The binder covers a patch of a STAS domain-containing protein from Corallococcus where helices, strands and their connecting loops meet. The binder is a nanobody (VHH) of 119 residues.

Target, possibly one domain of a longer protein: MEPSSATVRTLTPTESELAGAGVPLLLADAQRAFSAGVTTLLLDLRRVSRLDARAADTLVRLARRAPGHVRLVLLSPAPSARFILQALRLKEIFEIHEDAAEVLRAAS

Starting nanobody: QVQLVESGGGLVQPGGSLRLSCAASGSGFSIRFMGWYRQAPGEQRESVASMREFGFPYYADSVKGRFTISRDNAKNTVALQMNSLKPEDTAVYYCHAHINSGGVYRNYWGQGTQVTVSS

Predicted starting complex, target first:
């Protein structure tokens, strides 16, 4: 069985887009991706050095806008930040992967 | 492992109704989202309706207002109430679930159930 056209949109948010003045820009970019019909929204956090409760709130707000068939994926930051992802229960909302190749394997 | 079991398809006249049901059986997993896809002969499979644990259901434009998806998280089931059926709704309908088991994410598909809308 082959899925219909799989479309991945990758966003690489800055710390300001996650927890500061840039939040409206990130949410708008996500909304444009959803409106364009993507099947996967991938947020590349590999260069993000800090994740706090404000960033988690932003990610939850983003997830609440996603159509119910869209995969929500984070590319994980450094291992120390992975504890924060679990402590804030983001693993219950997002798939967490280390690189894009893992995302393709998870699709099958 | 996880198995998806669909039921409720069949033959119905235009304007009629059908209710599809799907249950995910097994243990040791969490369901990220569940829903329904359909495929008519010669066409690509398309998403019809889907739900995750939170947020609003998704519906394809062609079924909005006629189909209603509902989910029972305690029983890992999803249902699709299909009203005002049209001949163009004729297709094999597949239950779909995106499931996390031990940190591994996989897509599971049911075997499909035929829905035929014809006079």

All structures and outcomes here are computational predictions, not measurements, so experiments might show different binding effects. Residues are numbered sequentially along each chain, not by an antibody scheme. Each round mutates the nanobody and compares the result with the incumbent, the best design so far. The first incumbent is the starting sequence, which the model cannot place on the target with confidence.

## Round 1: three positions in CDR2

M51→K/R52→L/G55→E scores below the starting design. The mutations move charges around CDR2 and remove a flexible glycine. Neither design has a reliable pose, so no contact accounts for the drop, and no single mutation can be blamed.

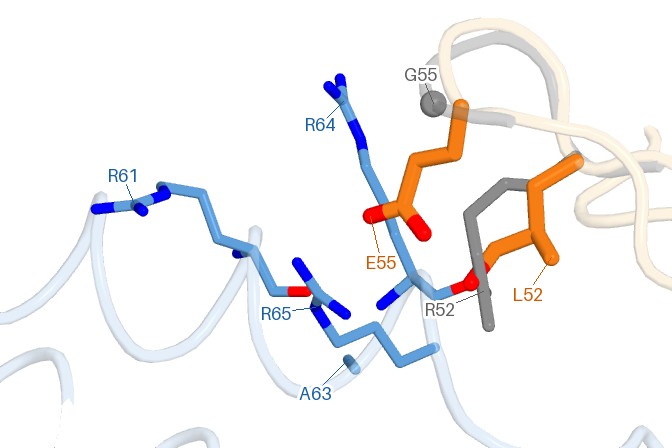
R52→L and G55→E near target R61, A63, R64 and R65, with the old binder laid onto the new pose, old side chains in gray, new ones in orange and target residues in blue. Here and below, any dashes link polar atoms that lie close in one sampled model; a bond that most other predictions lack is treated as absent in the text.

## Round 2: leucine at 52

R52→L alone is computed to be unfavorable. Leucine lacks arginine's reach, charge and hydrogen-bond donors. The placement remains uncertain, so which of these matters is unknown.

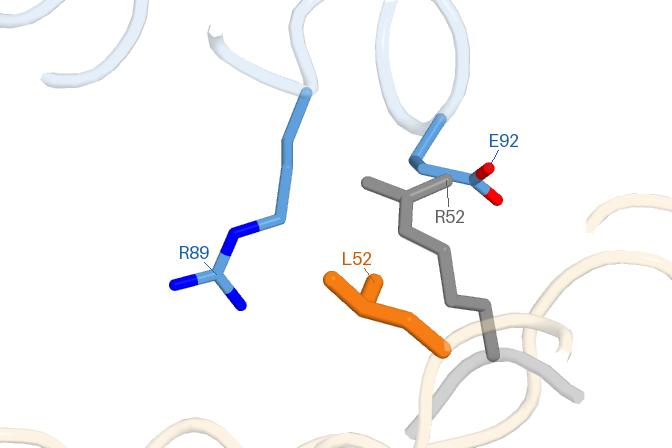
R52→L near target R89 and E92, with the old binder laid onto the new pose.

## Round 3: CDR1 and CDR3

With R32→P/F33→L/Y105→E, predicted affinity decreases. CDR1 gains a rigid proline and loses an aromatic ring, while CDR3 trades a ring for an acid. There is still no dependable interface to explain the result.

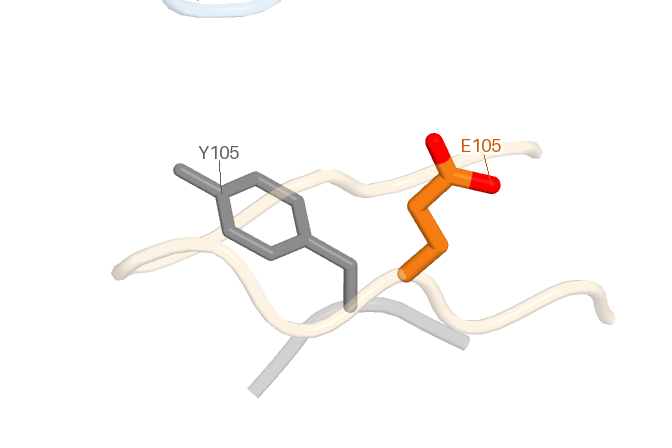
Y105→E, with the old binder laid onto the new pose and no target residue close enough to draw.

## Round 4: one position in each CDR

R32→K/G55→Y/N107→D is predicted to be harmful. It keeps the positive charge in CDR1, adds bulk to CDR2 and puts an acid in CDR3. The complex stays unresolved, and the three effects cannot be separated.

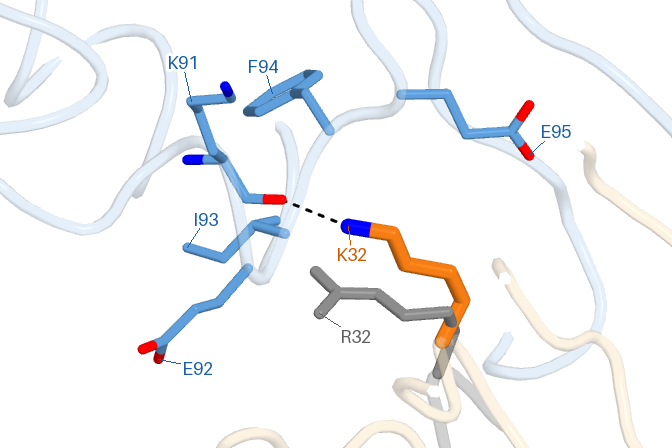
R32→K beside target K91, E92, I93, F94 and E95.

## Round 5: proline at 52

R52→P scores about level with the starting design, which stays the incumbent. Proline removes the charge just as leucine does, so loss of charge alone seems a poor explanation for round 2. Neither pose is firm enough to say more.

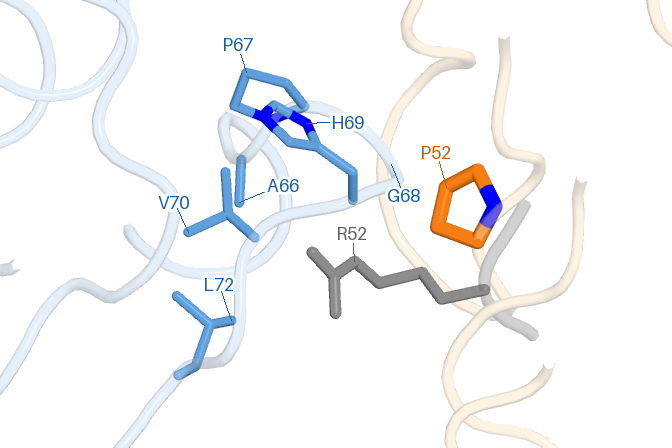
R52→P beside target A66 through V70 and L72.

## Round 6: glutamate at 54

Predicted affinity decreases with F54→E, which swaps a hydrophobic ring in CDR2 for a carboxylate. The position may prefer a nonpolar side chain, although no trustworthy contacts are available to show it.

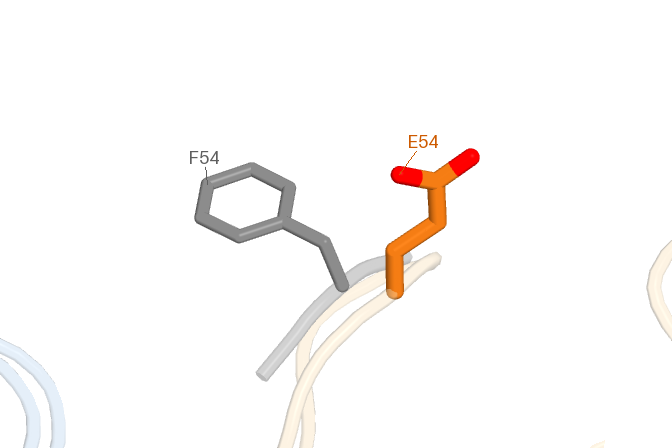
F54→E, with the old binder laid onto the new pose and no target residue within drawing range.

## Round 7: tyrosine at 54

F54→Y also scores below the starting design, though it adds only a hydroxyl. Together with round 6, this hints that polar groups are unwelcome here, but the binder's placement is still in doubt.

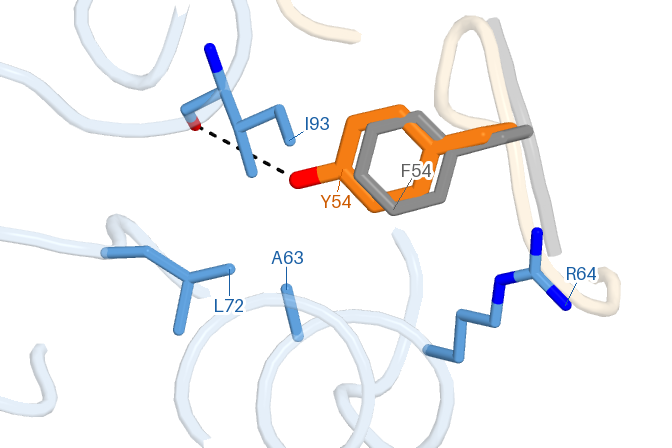
F54→Y beside target A63, R64, L72 and I93.

## Round 8: tyrosine at 52

R52→Y is computed to be unfavorable. Like leucine, a large aromatic side chain does less well than arginine at this CDR2 position, and no reliable pose shows why.

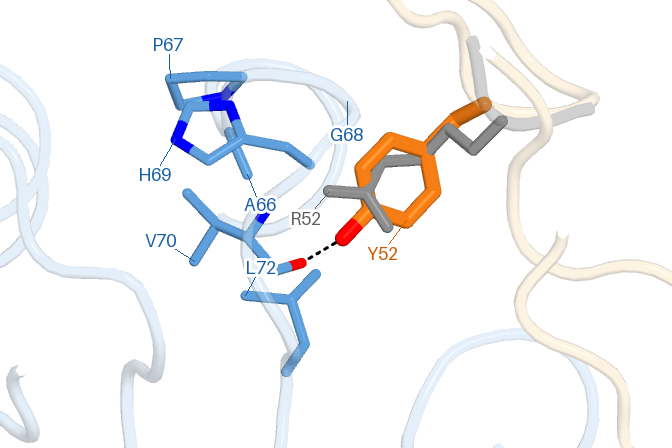
R52→Y beside target A66 through V70 and L72.

## Round 9: proline at 56

F56→P is predicted to be helpful, and the variant becomes the incumbent. The model now settles on a pose, in which binder P56 only grazes target R64. So light a contact hardly explains the gain. Proline restricts the backbone, and it may hold CDR2 in a shape that suits the target.

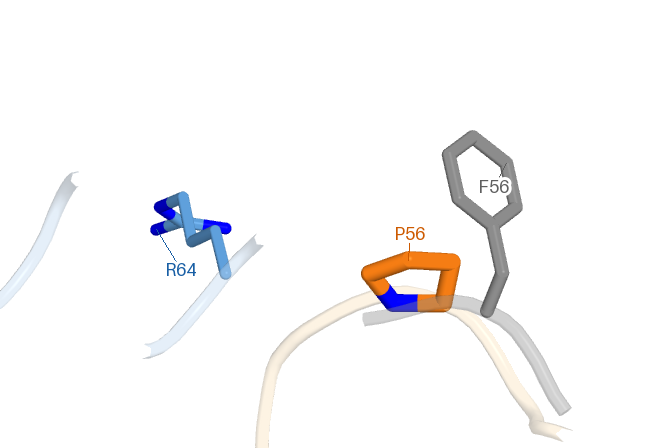
F56→P next to target R64.

## Round 10: positions 33, 55 and 58

F33→Q/G55→W/Y58→T scores far below the incumbent. Before the change, binder F33 in CDR1 rests on target H69 and R71. In CDR2, Y58 lies against target P67 and H69, and G55 brushes target R64.

Afterwards the pose is no longer reliable. Removing both rings from around target H69 could be responsible, as could forcing tryptophan into a glycine's place.

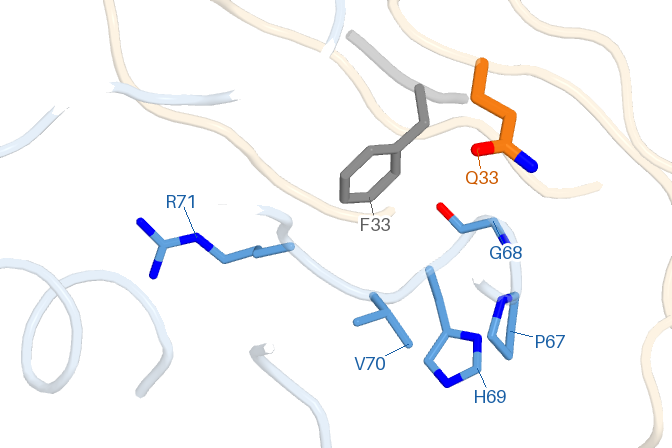
F33→Q beside target P67, G68, H69, V70 and R71.

## Round 11: leucine at 32

With R32→L, predicted affinity increases greatly, and this design takes over as incumbent. The CDR1 arginine donates hydrogen bonds to the backbone of target K91, E92, I93 and F94, and packs against F94 and E95. Leucine keeps only the packing on target F94, while binder Y58 gains a contact with target G68.

The design thus improves while giving up hydrogen bonds. One reading is that arginine is costly to bury here, and that a compact hydrophobic side chain lets the binder seat better.

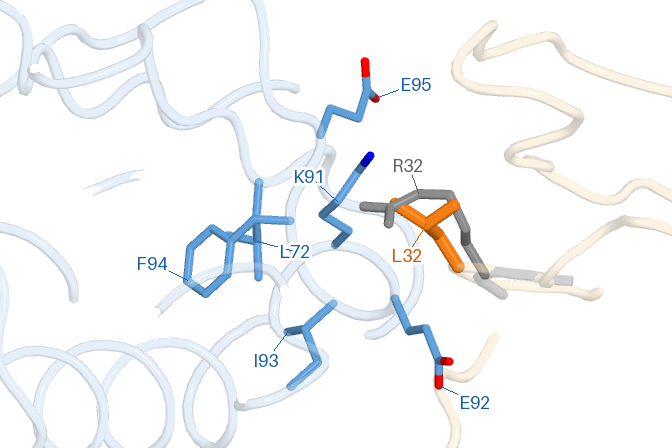
R32→L among target L72 and K91 through E95.

## Round 12: glutamine at 107

N107→Q is computed to be unfavorable. Both amides form a hydrogen bond from CDR3 to the backbone of target A107, and the variant adds packing between binder S30 and target E92. The contacts do not explain the loss, though the longer side chain may pay more to hold the same bond.

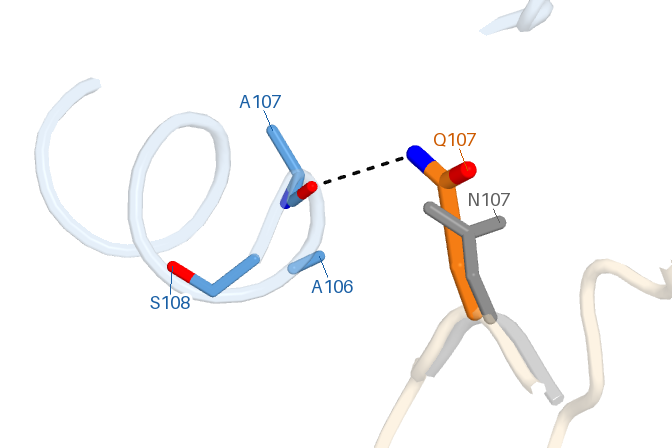
N107→Q beside target A106, A107 and S108.

## Round 13: histidine at 105

Y105→H is predicted to be very harmful. In CDR3, tyrosine lies across target E95 and H97 and hydrogen-bonds to the backbone of I96, all in one strand. Histidine instead bonds to the backbone of target K91 and F94 and packs on F94 and E95.

The rest of the interface shifts too. Binder F54 leaves target A63 and binder H98 leaves target E95, while binder F33 and R52 pick up target V70 and G68 respectively. Tyrosine's length and hydroxyl probably keep CDR3 aligned with the strand.

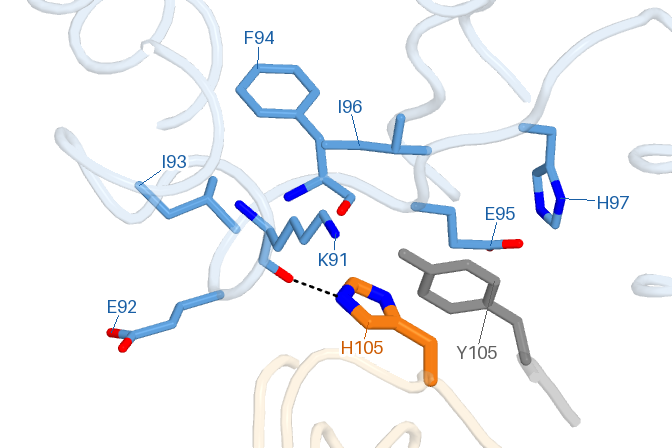
Y105→H along target K91 through H97.

## Round 14: positions 31, 50 and 105

Predicted affinity decreases sharply with I31→L/S50→G/Y105→Q. In the incumbent, binder I31 in CDR1 hardly reaches target E92. Binder S50 in CDR2 bonds to the backbone of target G68 and packs on H69, and Y105 holds the strand.

The variant cannot be placed with confidence. Round 13 makes the loss of tyrosine a likely contributor, but glycine also removes the serine's hydroxyl.

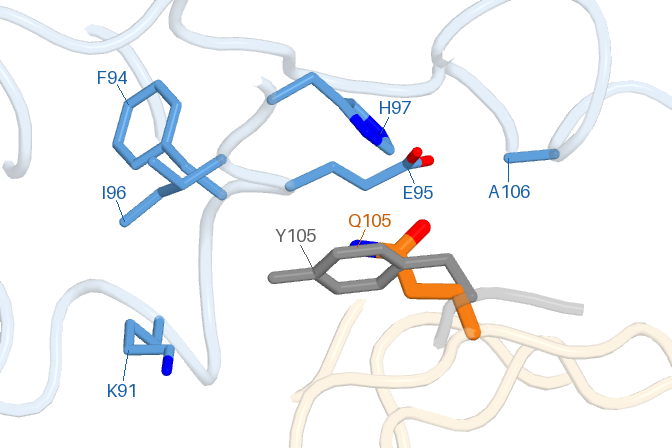
Y105→Q near target K91, F94 through H97 and A106, with the variant laid onto the earlier design's pose.

## Round 15: positions 32, 52 and 56

L32→A/R52→I/P56→N scores far below the incumbent. There, binder L32 rests on target F94, and binder R52 bonds to the backbone of target V70 and packs on L72. Binder P56 now sits against target R65 and A66, with a main-chain hydrogen bond to G68.

The variant has no dependable pose. It loses hydrophobic bulk, a hydrogen-bond donor and a backbone restraint at once, so the share of each is unknown.

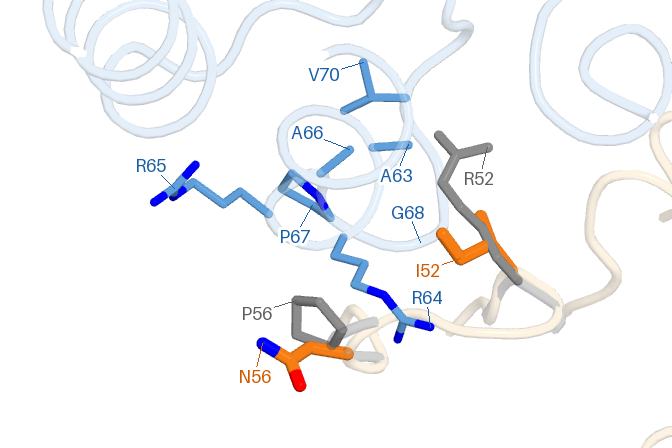
R52→I and P56→N near target A63 through G68 and V70, with the variant laid onto the earlier design's pose.

## Round 16: phenylalanine at 58

Y58→F is predicted to be harmless, but brings no gain and is not kept. Either ring packs from CDR2 onto target G68 and H69, which suggests that the ring does the work and the hydroxyl is dispensable.

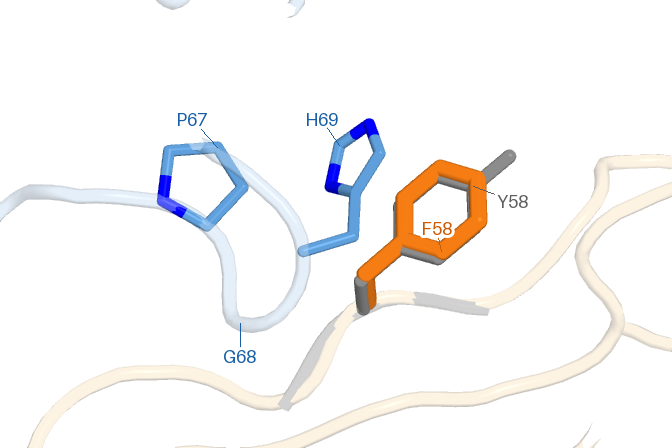
Y58→F beside target P67, G68 and H69.

## Round 17: leucine at 54

F54→L leaves predicted affinity about the same, and the incumbent stands. Phenylalanine packs on target A63, R64 and I93, and leucine keeps the last two. Binder L32 gains target E92 and I93, while binder F33 loses target G68 and P56 loses target R65.

These changes seem to balance. Given the earlier results with glutamate and tyrosine, nonpolar character appears to matter more here than a ring.

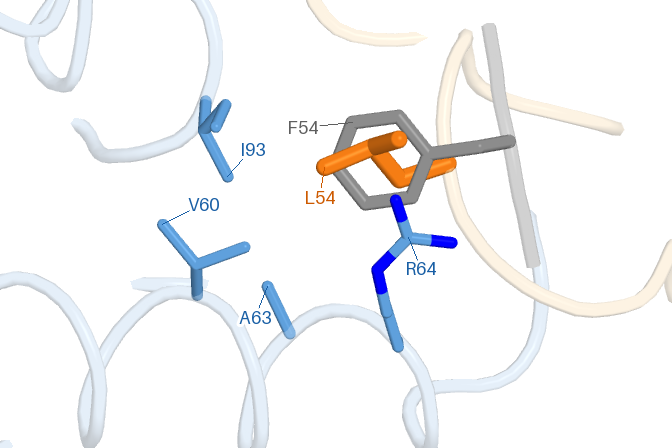
F54→L among target V60, A63, R64 and I93.

## Round 18: positions 33, 53 and 54

F33→L/E53→R/F54→L is computed to be favorable, and all three mutations pass into the new incumbent. Binder F33 packs on target G68, H69 and R71, whereas leucine only skims these and V70. Binder E53 in CDR2 has no lasting contact, and arginine just reaches target E92. Binder L54 keeps target R64 and I93.

Elsewhere, binder L32 gains target E92 and I93, binder R52 gains a bond to the backbone of target A66, and binder H98 stops packing on target E95. F54→L alone is predicted to be neutral, so the gain probably needs at least one of the other mutations. Replacing an acid with a base near target E92 is a plausible cause, but no variant isolates it.

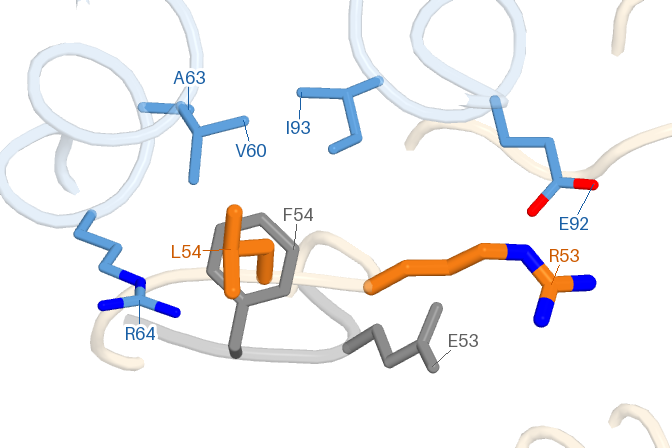
F54→L and E53→R near target V60, A63, R64, E92 and I93.

## Round 19: glutamate at 50

S50→E scores below the incumbent and is dropped. Serine bonds to the backbone of target G68 and packs on H69, and glutamate keeps only the packing. Binder L32 also loses target F94.

The variant gains packing of binder L33 on target H69 and binder H98 on target E95, plus a bond from binder R52 to the backbone of target A63, but these apparently do not compensate. A small hydroxyl probably fits this loop better than a long acid that cannot donate a hydrogen bond.

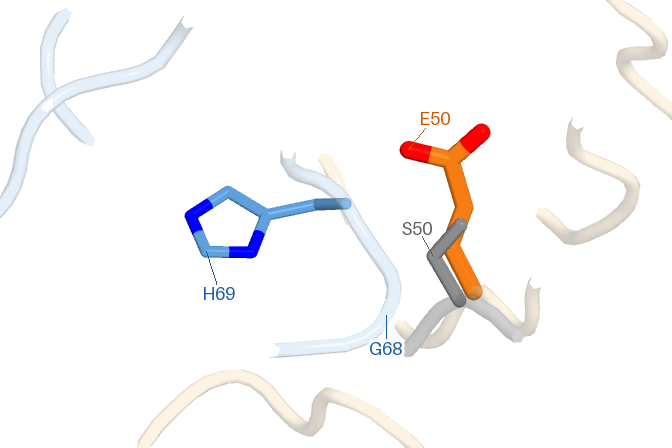
S50→E beside target G68 and H69.

## The resulting design

The best design overall is the one from round 18, which carries R32→L/F33→L/E53→R/F54→L/F56→P. It scores far above the starting nanobody, and its interface is predicted with confidence.

Final nanobody: QVQLVESGGGLVQPGGSLRLSCAASGSGFSILLMGWYRQAPGEQRESVASMRRLGPPYYADSVKGRFTISRDNAKNTVALQMNSLKPEDTAVYYCHAHINSGGVYRNYWGQGTQVTVSS

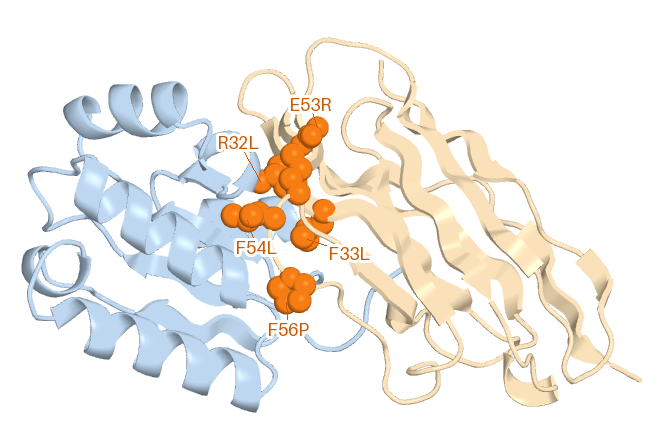
The whole final complex, with the target in pale blue, the binder in pale orange and the side chains that differ from the start as orange spheres.

## What the target wants from a binder

Along target E92 to E95, the predictions favor a compact hydrophobic side chain, with binder L32 doing much better than arginine. Next to it, binder position 54 covers target R64 and I93 and accepts leucine or phenylalanine.

Target R65 to L72 offers exposed backbone and a surface to pack against. Binder S50 bonds to the backbone of G68, and binder R52 bonds to that of A66, P67 and V70 while resting on L72. Proline at binder position 56 fits against R65 and A66 and makes a main-chain bond to G68. At binder position 58, either tyrosine or phenylalanine covers G68 and H69.

The target's C-terminal strand and helix are held by CDR3. Binder Y105 spans E95 to H97, binder H98 hydrogen-bonds to E95, and binder N107 bonds to the backbone of A107. Binder L33 and R53 touch the target only lightly, and their separate value is untested.

The predictions argue against histidine at binder position 105, glutamine at 107 and glutamate at 50. On weaker evidence, from designs without a firm pose, they also disfavor glutamate or tyrosine at 54 and leucine or tyrosine at 52. Extra hydrogen bonds are not a goal in themselves, since the largest computed gain comes from trading them for simple hydrophobic packing.